Q: The target is L-fuculose phosphate aldolase from Methanocaldococcus jannaschii: MDKKQFIKICRKLYDRKYVVGSGGNVSVKEGDKIYLTPTGSILGFLKEDDIAEMDLDGNVIKGKPTSEKNLHLMIYRKRNDINAIIHTHSLISTFLSTINKEIELLTPEGKIFLKKIGYVDYYEAGSLKLAEETAKRDEDVIILKNHGVVCLGKDLIDAYIKVEVLEEQAKLTLLNLLVKK

The starting binder is this nanobody: EVQLVESGGGLVQPGGSLRLSCAASGFSFSMWYMSWVRQAPGKGLEWIGVILGSEDTDYNPSLKSLVTISRDNSKNTLYLQMNSLRAEDTATYYCARALFYDTRTRRPRIDIWGQGTTVTVSS

In silico complex, binder last:
């Protein structure tokens, strides 16, 4: 697993303000292992040795995984085509979910990279219920109502692109609402 | 090593009740869907139900009024409560671990099975 790329992506998520404080989490599946950001971590401050590890059965191998470890693991169990998961608290995407406004795919990039957006009702962060309801979805981009977003990728770069493109579509959706008033 | 060990089977009279247990080890029990499946002598497998880590359940509609599935995540234990038992409930009962459960097909994808425990309902 490319730990330098993992740390670089976490730093970009933090610097781009897709996460604030200790929010957000990232995982990569490689072979029979899942590499995850640790619980309570600030993504912008992570070092390679901070990366937690668990097996596909859910046993912790190294460190203390994110409190959302169930969400990541349950998705990987369902989706053999997915090897990276990024959860962020992207501001505009999250805001639109609080007013029950679906994000519109207003540019070709939205249609190409996001395809279809899934929606999950509010459940307590870190709960098994949140993980189970999210894992039921078939989409690669999932809005967690009043909470954040989850982007799935075949690799970490693919998942990261979806994070960027999704928040851009959310901003365009919000601007569209404002001009139509 | 992942293990599922059923217990609580035996002989019970018609109209009686029985509680089966399944002790789980070698995995993070609360993060897994669990299921009960039974097989009557000379018959195929019959799915009983599934229970999620959150303890949400879904049942085979034909058995829903007869059974209750529960779990204790702190003890890594799955339970099957059966009431008002009949001769046709005579079967081997299997504890199973599921990768996921599709509510549209009502079909859990089972990857690990227990050895089974036998329930005989007879006068």
């Amino acid at each position: 697993m490319d730990k330098k790329q993992f740390i670089k992506i976490c730093r970009k998520l933090y610097d781009r303000k897709y996460v604030v404080g200790s929010g957000g989490n990232v995982s990569v599946k490689e072979g029979d292992k899942i590499y995850l950001t640790p619980t309570g971590s600030i993504l912008g401050f992570l070092k390679e040795d901070d990366i937690a590890e668990m097996d596909l059965d859910g046993n912790v191998i190294k460190g203390k995984p994110t409190s959302e470890k169930n969400l990541h693991l349950m998705i990987y169990r369902k989706r053999n085509d997915i090897n990276a998961i990024i959860h962020t608290h992207s501001l505009i995407s999250t805001f639109l979910s609080t007013i029950n406004k679906e994000i519109e795919l207003l540019t070709p990039e939205g249609k190409i990279f996001l395809k279809k957006i899934g929606y999950v009702d509010y459940y307590e962060a870190g709960s098994l219920k949140l993980a189970e309801e999210t894992a039921k979805r078939d989409e690669d981009v999932i809005i967690l109502k009043n909470h954040g977003v989850v982007c799935l990728g075949k690799d970490l770069i693919d998942a990261y692109i979806k994070v960027e493109v999704l928040e851009e579509q959310a901003k365009l959706t919000l601007l569209n609402l404002l001009v139509k008033k | 090593e992942v293990q599922l060990v059923e217990s609580g089977g035996g002989l019970v009279q018609p109209g009686g009740s029985l509680r089966l247990s399944c002790a789980a080890s070698g995995f993070s029990f609360s993060m897994w869907y669990m299921s009960w499946v039974r097989q009557a002598p000379g018959k195929g497998l019959e799915w009983i139900g599934v229970i999620l880590g959150s303890e949400d359940t879904d049942y085979n509609p034909s058995l829903k009024s007869l059974v209750t599935i529960s779990r204790d995540n702190s003890k890594n234990t799955l339970y099957l409560q059966m009431n008002s038992l009949r001769a046709e409930d005579t079967a081997t009962y299997y504890c199973a671990r599921a990768l996921f459960y599709d509510t549209r097909t009502r079909r859990p994808r089972i990857d690990i099975w227990g050895q089974g425990t036998t329930v005989t309902v007879s006068s």

A: All structures and binding effects here are model predictions, so experiments might show something different.

Q: Numbering each chain sequentially, with no antibody scheme, how does R104Y alter the way the binder recognises the target?

A: Predicted recognition worsens. In CDR3, the binder's R104 forms a salt bridge with the target's D138, whereas tyrosine finds no lasting partner. Losing that charge pair is the likely cost, and the starting design remains the parent sequence.

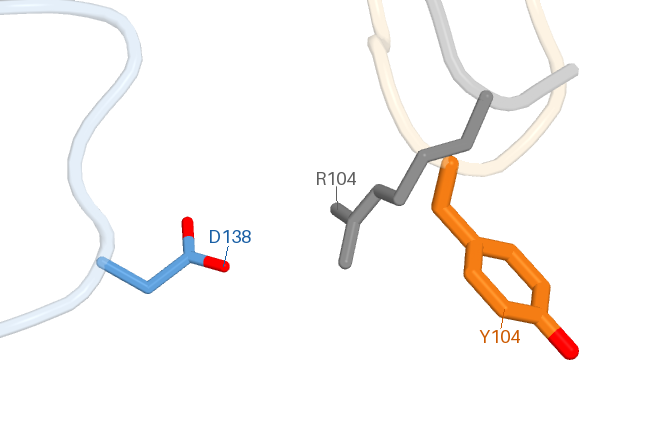
R104Y is shown near target D138, with the old side chain in gray, the new one in orange and the target in blue. Here and below, any dashes link polar atoms that lie close in one sampled model; the text goes by what most predictions agree on, which may be fewer bonds.

Q: Describe the change in predicted affinity resulting from Y33W with L99Y.

A: Predicted affinity falls sharply. In the parent sequence, Y33 of CDR1 rests against target M74 and E132, while L99 of CDR3 only grazes target R77. With both enlarged, the binder has no reliable placement. Crowding is plausible, but neither substitution can be blamed individually, and both are dropped.

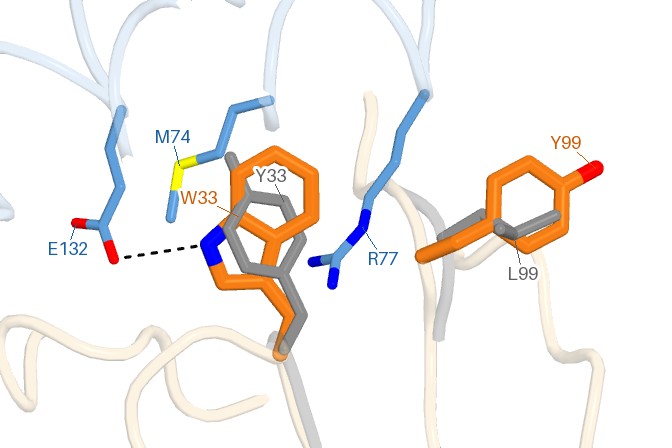
Y33W and L99Y are shown with target M74, R77 and E132.

Q: Is the G53P design a stronger or weaker binder than the parent sequence?

A: Much stronger, by prediction. Glycine at this CDR2 position makes a backbone hydrogen bond to target E132. Proline, which has no amide hydrogen to donate, instead lies against target M74 and L128. Its ring probably helps by covering these nonpolar helix residues, and it may also stiffen the loop. G53P joins the parent sequence.

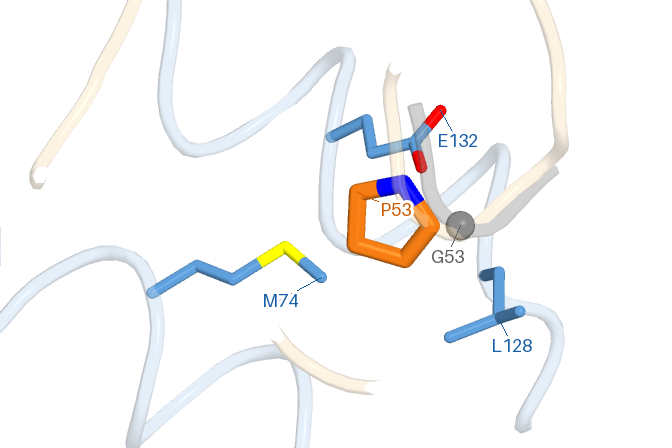
G53P is shown with target M74, L128 and E132.

Q: How do M31Y and S54F together alter recognition?

A: Modelled recognition worsens greatly. M31 in CDR1 touches target N70 and hydrogen-bonds through its backbone to target R77. S54 in CDR2 bonds to target E132 through both backbone and side chain. Phenylalanine lacks serine's hydroxyl and both new rings need room, but the resulting pose is too uncertain to show what matters. Neither substitution is kept.

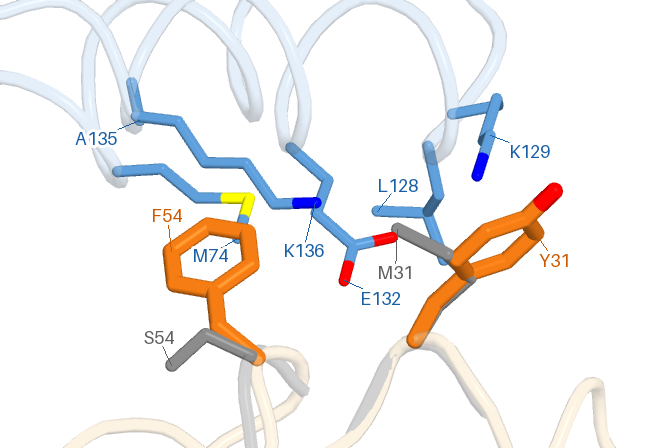
S54F and M31Y are shown with the old binder laid onto the new pose, beside target M74, L128, K129, E132, A135 and K136.

Q: What happens to predicted affinity with F100E?

A: It falls steeply. F100 in CDR3 leans on target K78, and with glutamate there is no dependable binding arrangement. An acid might seem a natural partner for lysine, but the result suggests that this spot favors a ring against the lysine's hydrocarbon stem. F100 stays.

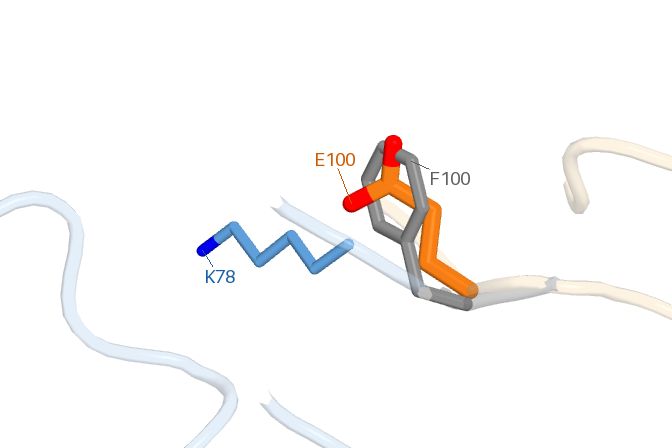
F100E is shown beside target K78.

Q: Is the W32E design stronger or weaker than the parent sequence?

A: Far weaker, as computed. W32 in CDR1 hydrogen-bonds to target D57 and presses against both D57 and R77. The glutamate design cannot be placed with confidence. It presumably suffers from losing the broad ring and bringing a negative charge near D57, so W32 is retained.

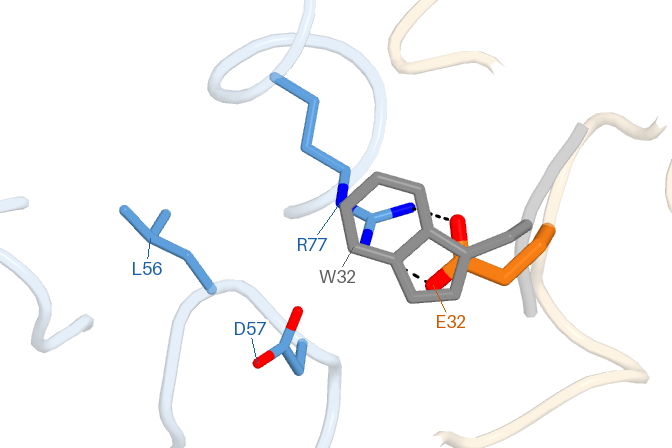
W32E is shown with target L56, D57 and R77.

Q: How does M31T change recognition of the target?

A: Predicted recognition improves. Threonine gives up methionine's contact with target N70, but keeps the backbone hydrogen bond to target R77 and adds one from its hydroxyl. Nearby, the binder's W32 regains a bond to the backbone of target D57. A small polar side chain seems well suited to engaging R77, and M31T is carried forward with G53P.

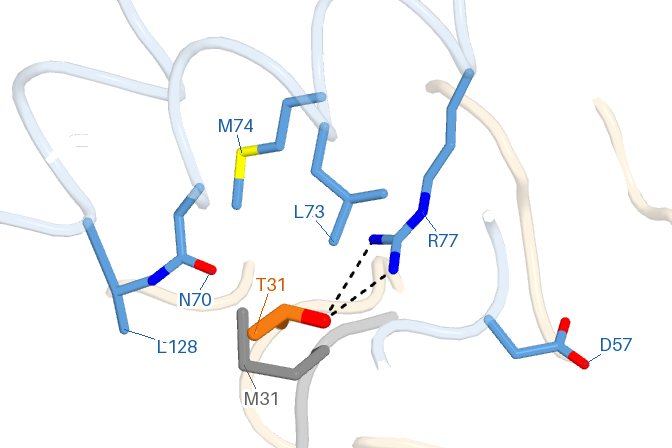
M31T is shown with target D57, N70, L73, M74, R77 and L128.

Q: Describe the effect of D56E on predicted affinity.

A: Predicted affinity holds steady. Either acid at this CDR2 position forms a salt bridge with target K129 while sitting near the like charge of target E132. The extra methylene apparently leaves that balance intact, and the parent sequence keeps D56.

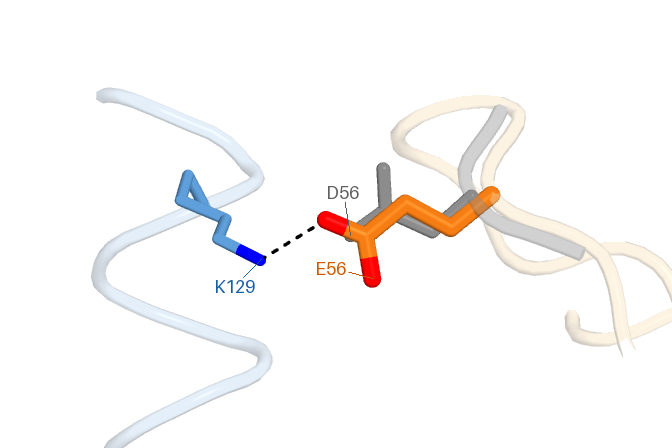
D56E is shown beside target K129.

Q: Does S54H make a stronger or weaker binder?

A: Much weaker, in the prediction. Histidine touches and hydrogen-bonds to target K129 and E132, but serine's backbone bond to E132 disappears, as does the salt bridge from binder D56 to K129. The ring seems to make its contacts at the expense of more valuable ones, so S54 stays.

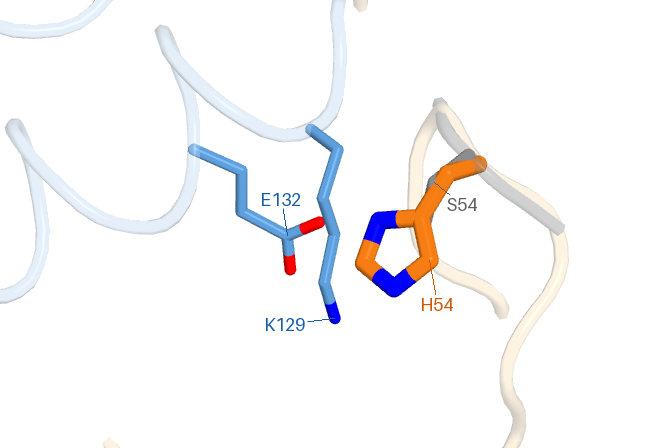
S54H is shown with target K129 and E132.

Q: How does S54Y alter recognition?

A: Computed recognition worsens, though less than with histidine. Tyrosine lies against target K129 and preserves the backbone bond to target E132, but the side-chain bond is lost. The binder's P53 also loses contact with target L128 and E132. Bulk here probably unseats CDR2, and the parent sequence is unchanged.

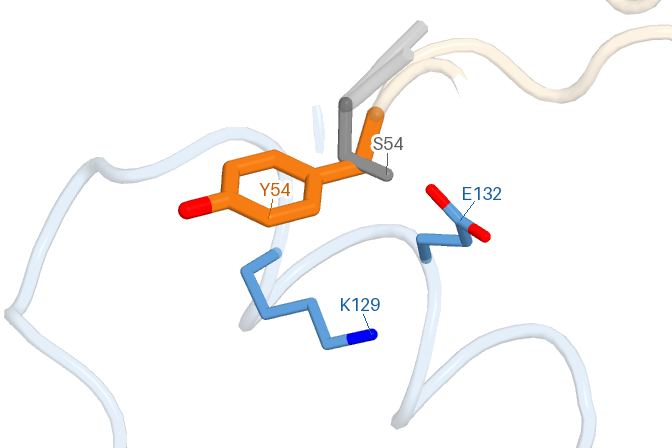
S54Y is shown with target K129 and E132.

Q: What change in predicted affinity follows from P53S with R109Y?

A: Predicted affinity falls. Serine still touches target L128 and makes a backbone bond to E132, but lacks proline's packing against M74 and E132. In CDR3, R109 hydrogen-bonds to the backbone of target R77 and K78, whereas tyrosine makes no persistent contact. Either loss could be responsible, and neither substitution is adopted.

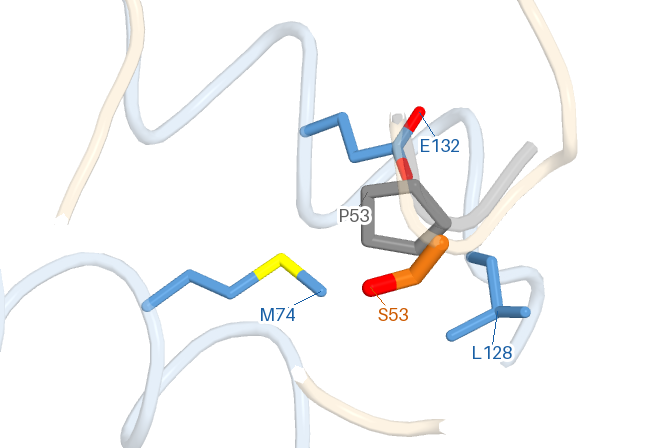
P53S is shown with target M74, L128 and E132.

Q: Is the F100Y design stronger or weaker than the parent sequence?

A: Neither, as its predicted binding is about on par. Tyrosine rests on target K78 just as phenylalanine does. Taken with F100E, this suggests that the aromatic ring matters and the hydroxyl adds little. F100 remains.

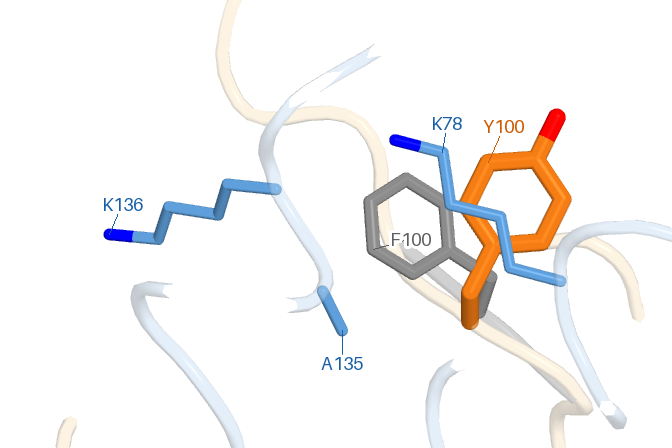
F100Y is shown with target K78, A135 and K136.

Q: How do S28A and L52G affect recognition?

A: Predicted recognition is essentially unchanged. In CDR1, alanine preserves serine's backbone-to-backbone hydrogen bond with target D57 and its contact with G58. In CDR2, L52 lies against target E132, which glycine hardly reaches. Elsewhere, binder S54 gains contact with target K129, while binder R109 loses its bonds to the target backbone. These effects may be small or may cancel, and the pair is not carried forward.

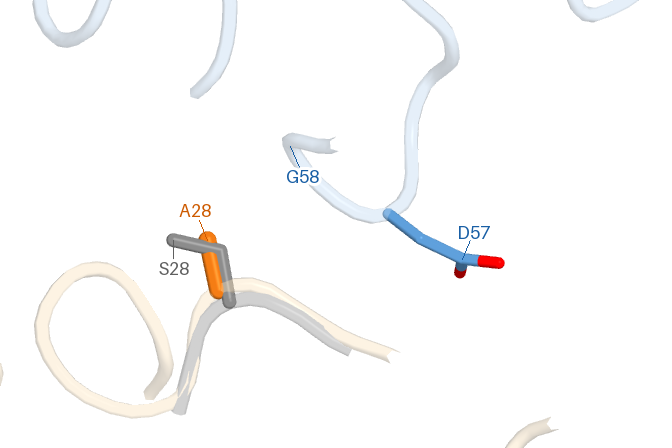
S28A is shown with target D57 and G58.

Q: Describe the change in predicted affinity resulting from S28A with T103E.

A: Predicted affinity rises. A28 again keeps the same contacts with target D57 and G58. In CDR3, T103 has no stable partner, and glutamate only brushes target K136. Attraction between those opposite charges could help, but the contacts do not really explain the gain, and neither substitution is tested alone. Both enter the parent sequence.

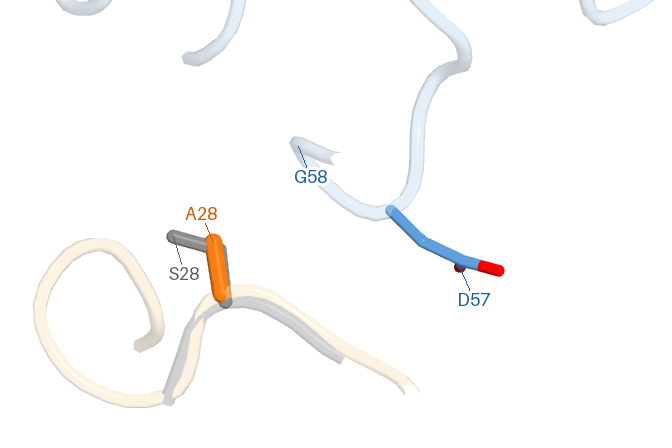
S28A is shown in this design beside target D57 and G58.

Q: Which design ranks best overall?

A: The one combining S28A, T31 in place of M31, G53P and T103E. It is predicted to bind far better than the starting nanobody, and its interface is modelled with confidence.

Its sequence is: EVQLVESGGGLVQPGGSLRLSCAASGFAFSTWYMSWVRQAPGKGLEWIGVILPSEDTDYNPSLKSLVTISRDNSKNTLYLQMNSLRAEDTATYYCARALFYDERTRRPRIDIWGQGTTVTVSS

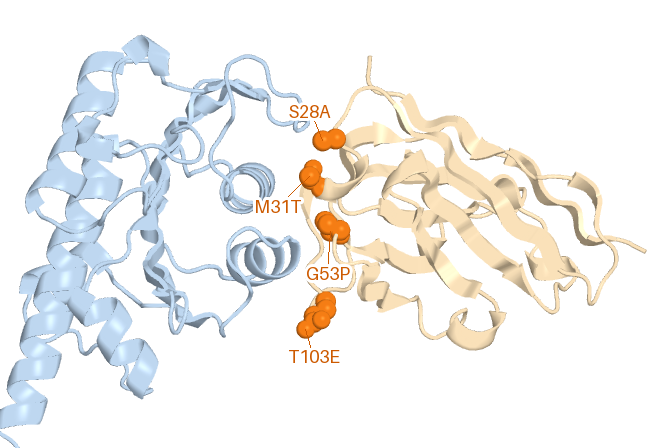
The whole final complex is shown with the target in pale blue, the binder in pale orange and the side chains that differ from the start as orange spheres.

Q: What does this target want from a binder?

A: The predictions favor a binder that holds the target's D57 to N59 loop while covering the neighbouring helices. At the loop, binder G26 and A28 supply backbone hydrogen bonds, F27 adds packing, and R97 pairs its positive charge with target D57. The large ring of binder W32 spans target D57 and R77. That arginine also receives a hydrogen bond from the small, polar T31 and packing from L99.

Further along the helices, they favor proline at binder position 53 against target M74 and L128, a small hydroxyl side chain at 54 for E132, either acid at 56 for K129, and phenylalanine or tyrosine at 100 against K78. Arginine is preferred to tyrosine at 104, while A28 and E103 are supported only as a pair.

They disfavor acids in place of the binder's W32 or F100, bulky rings at 54, and enlarging 33 and 99 together. As S54H suggests, new contacts can leave predicted binding weaker when they displace an existing backbone bond and salt bridge.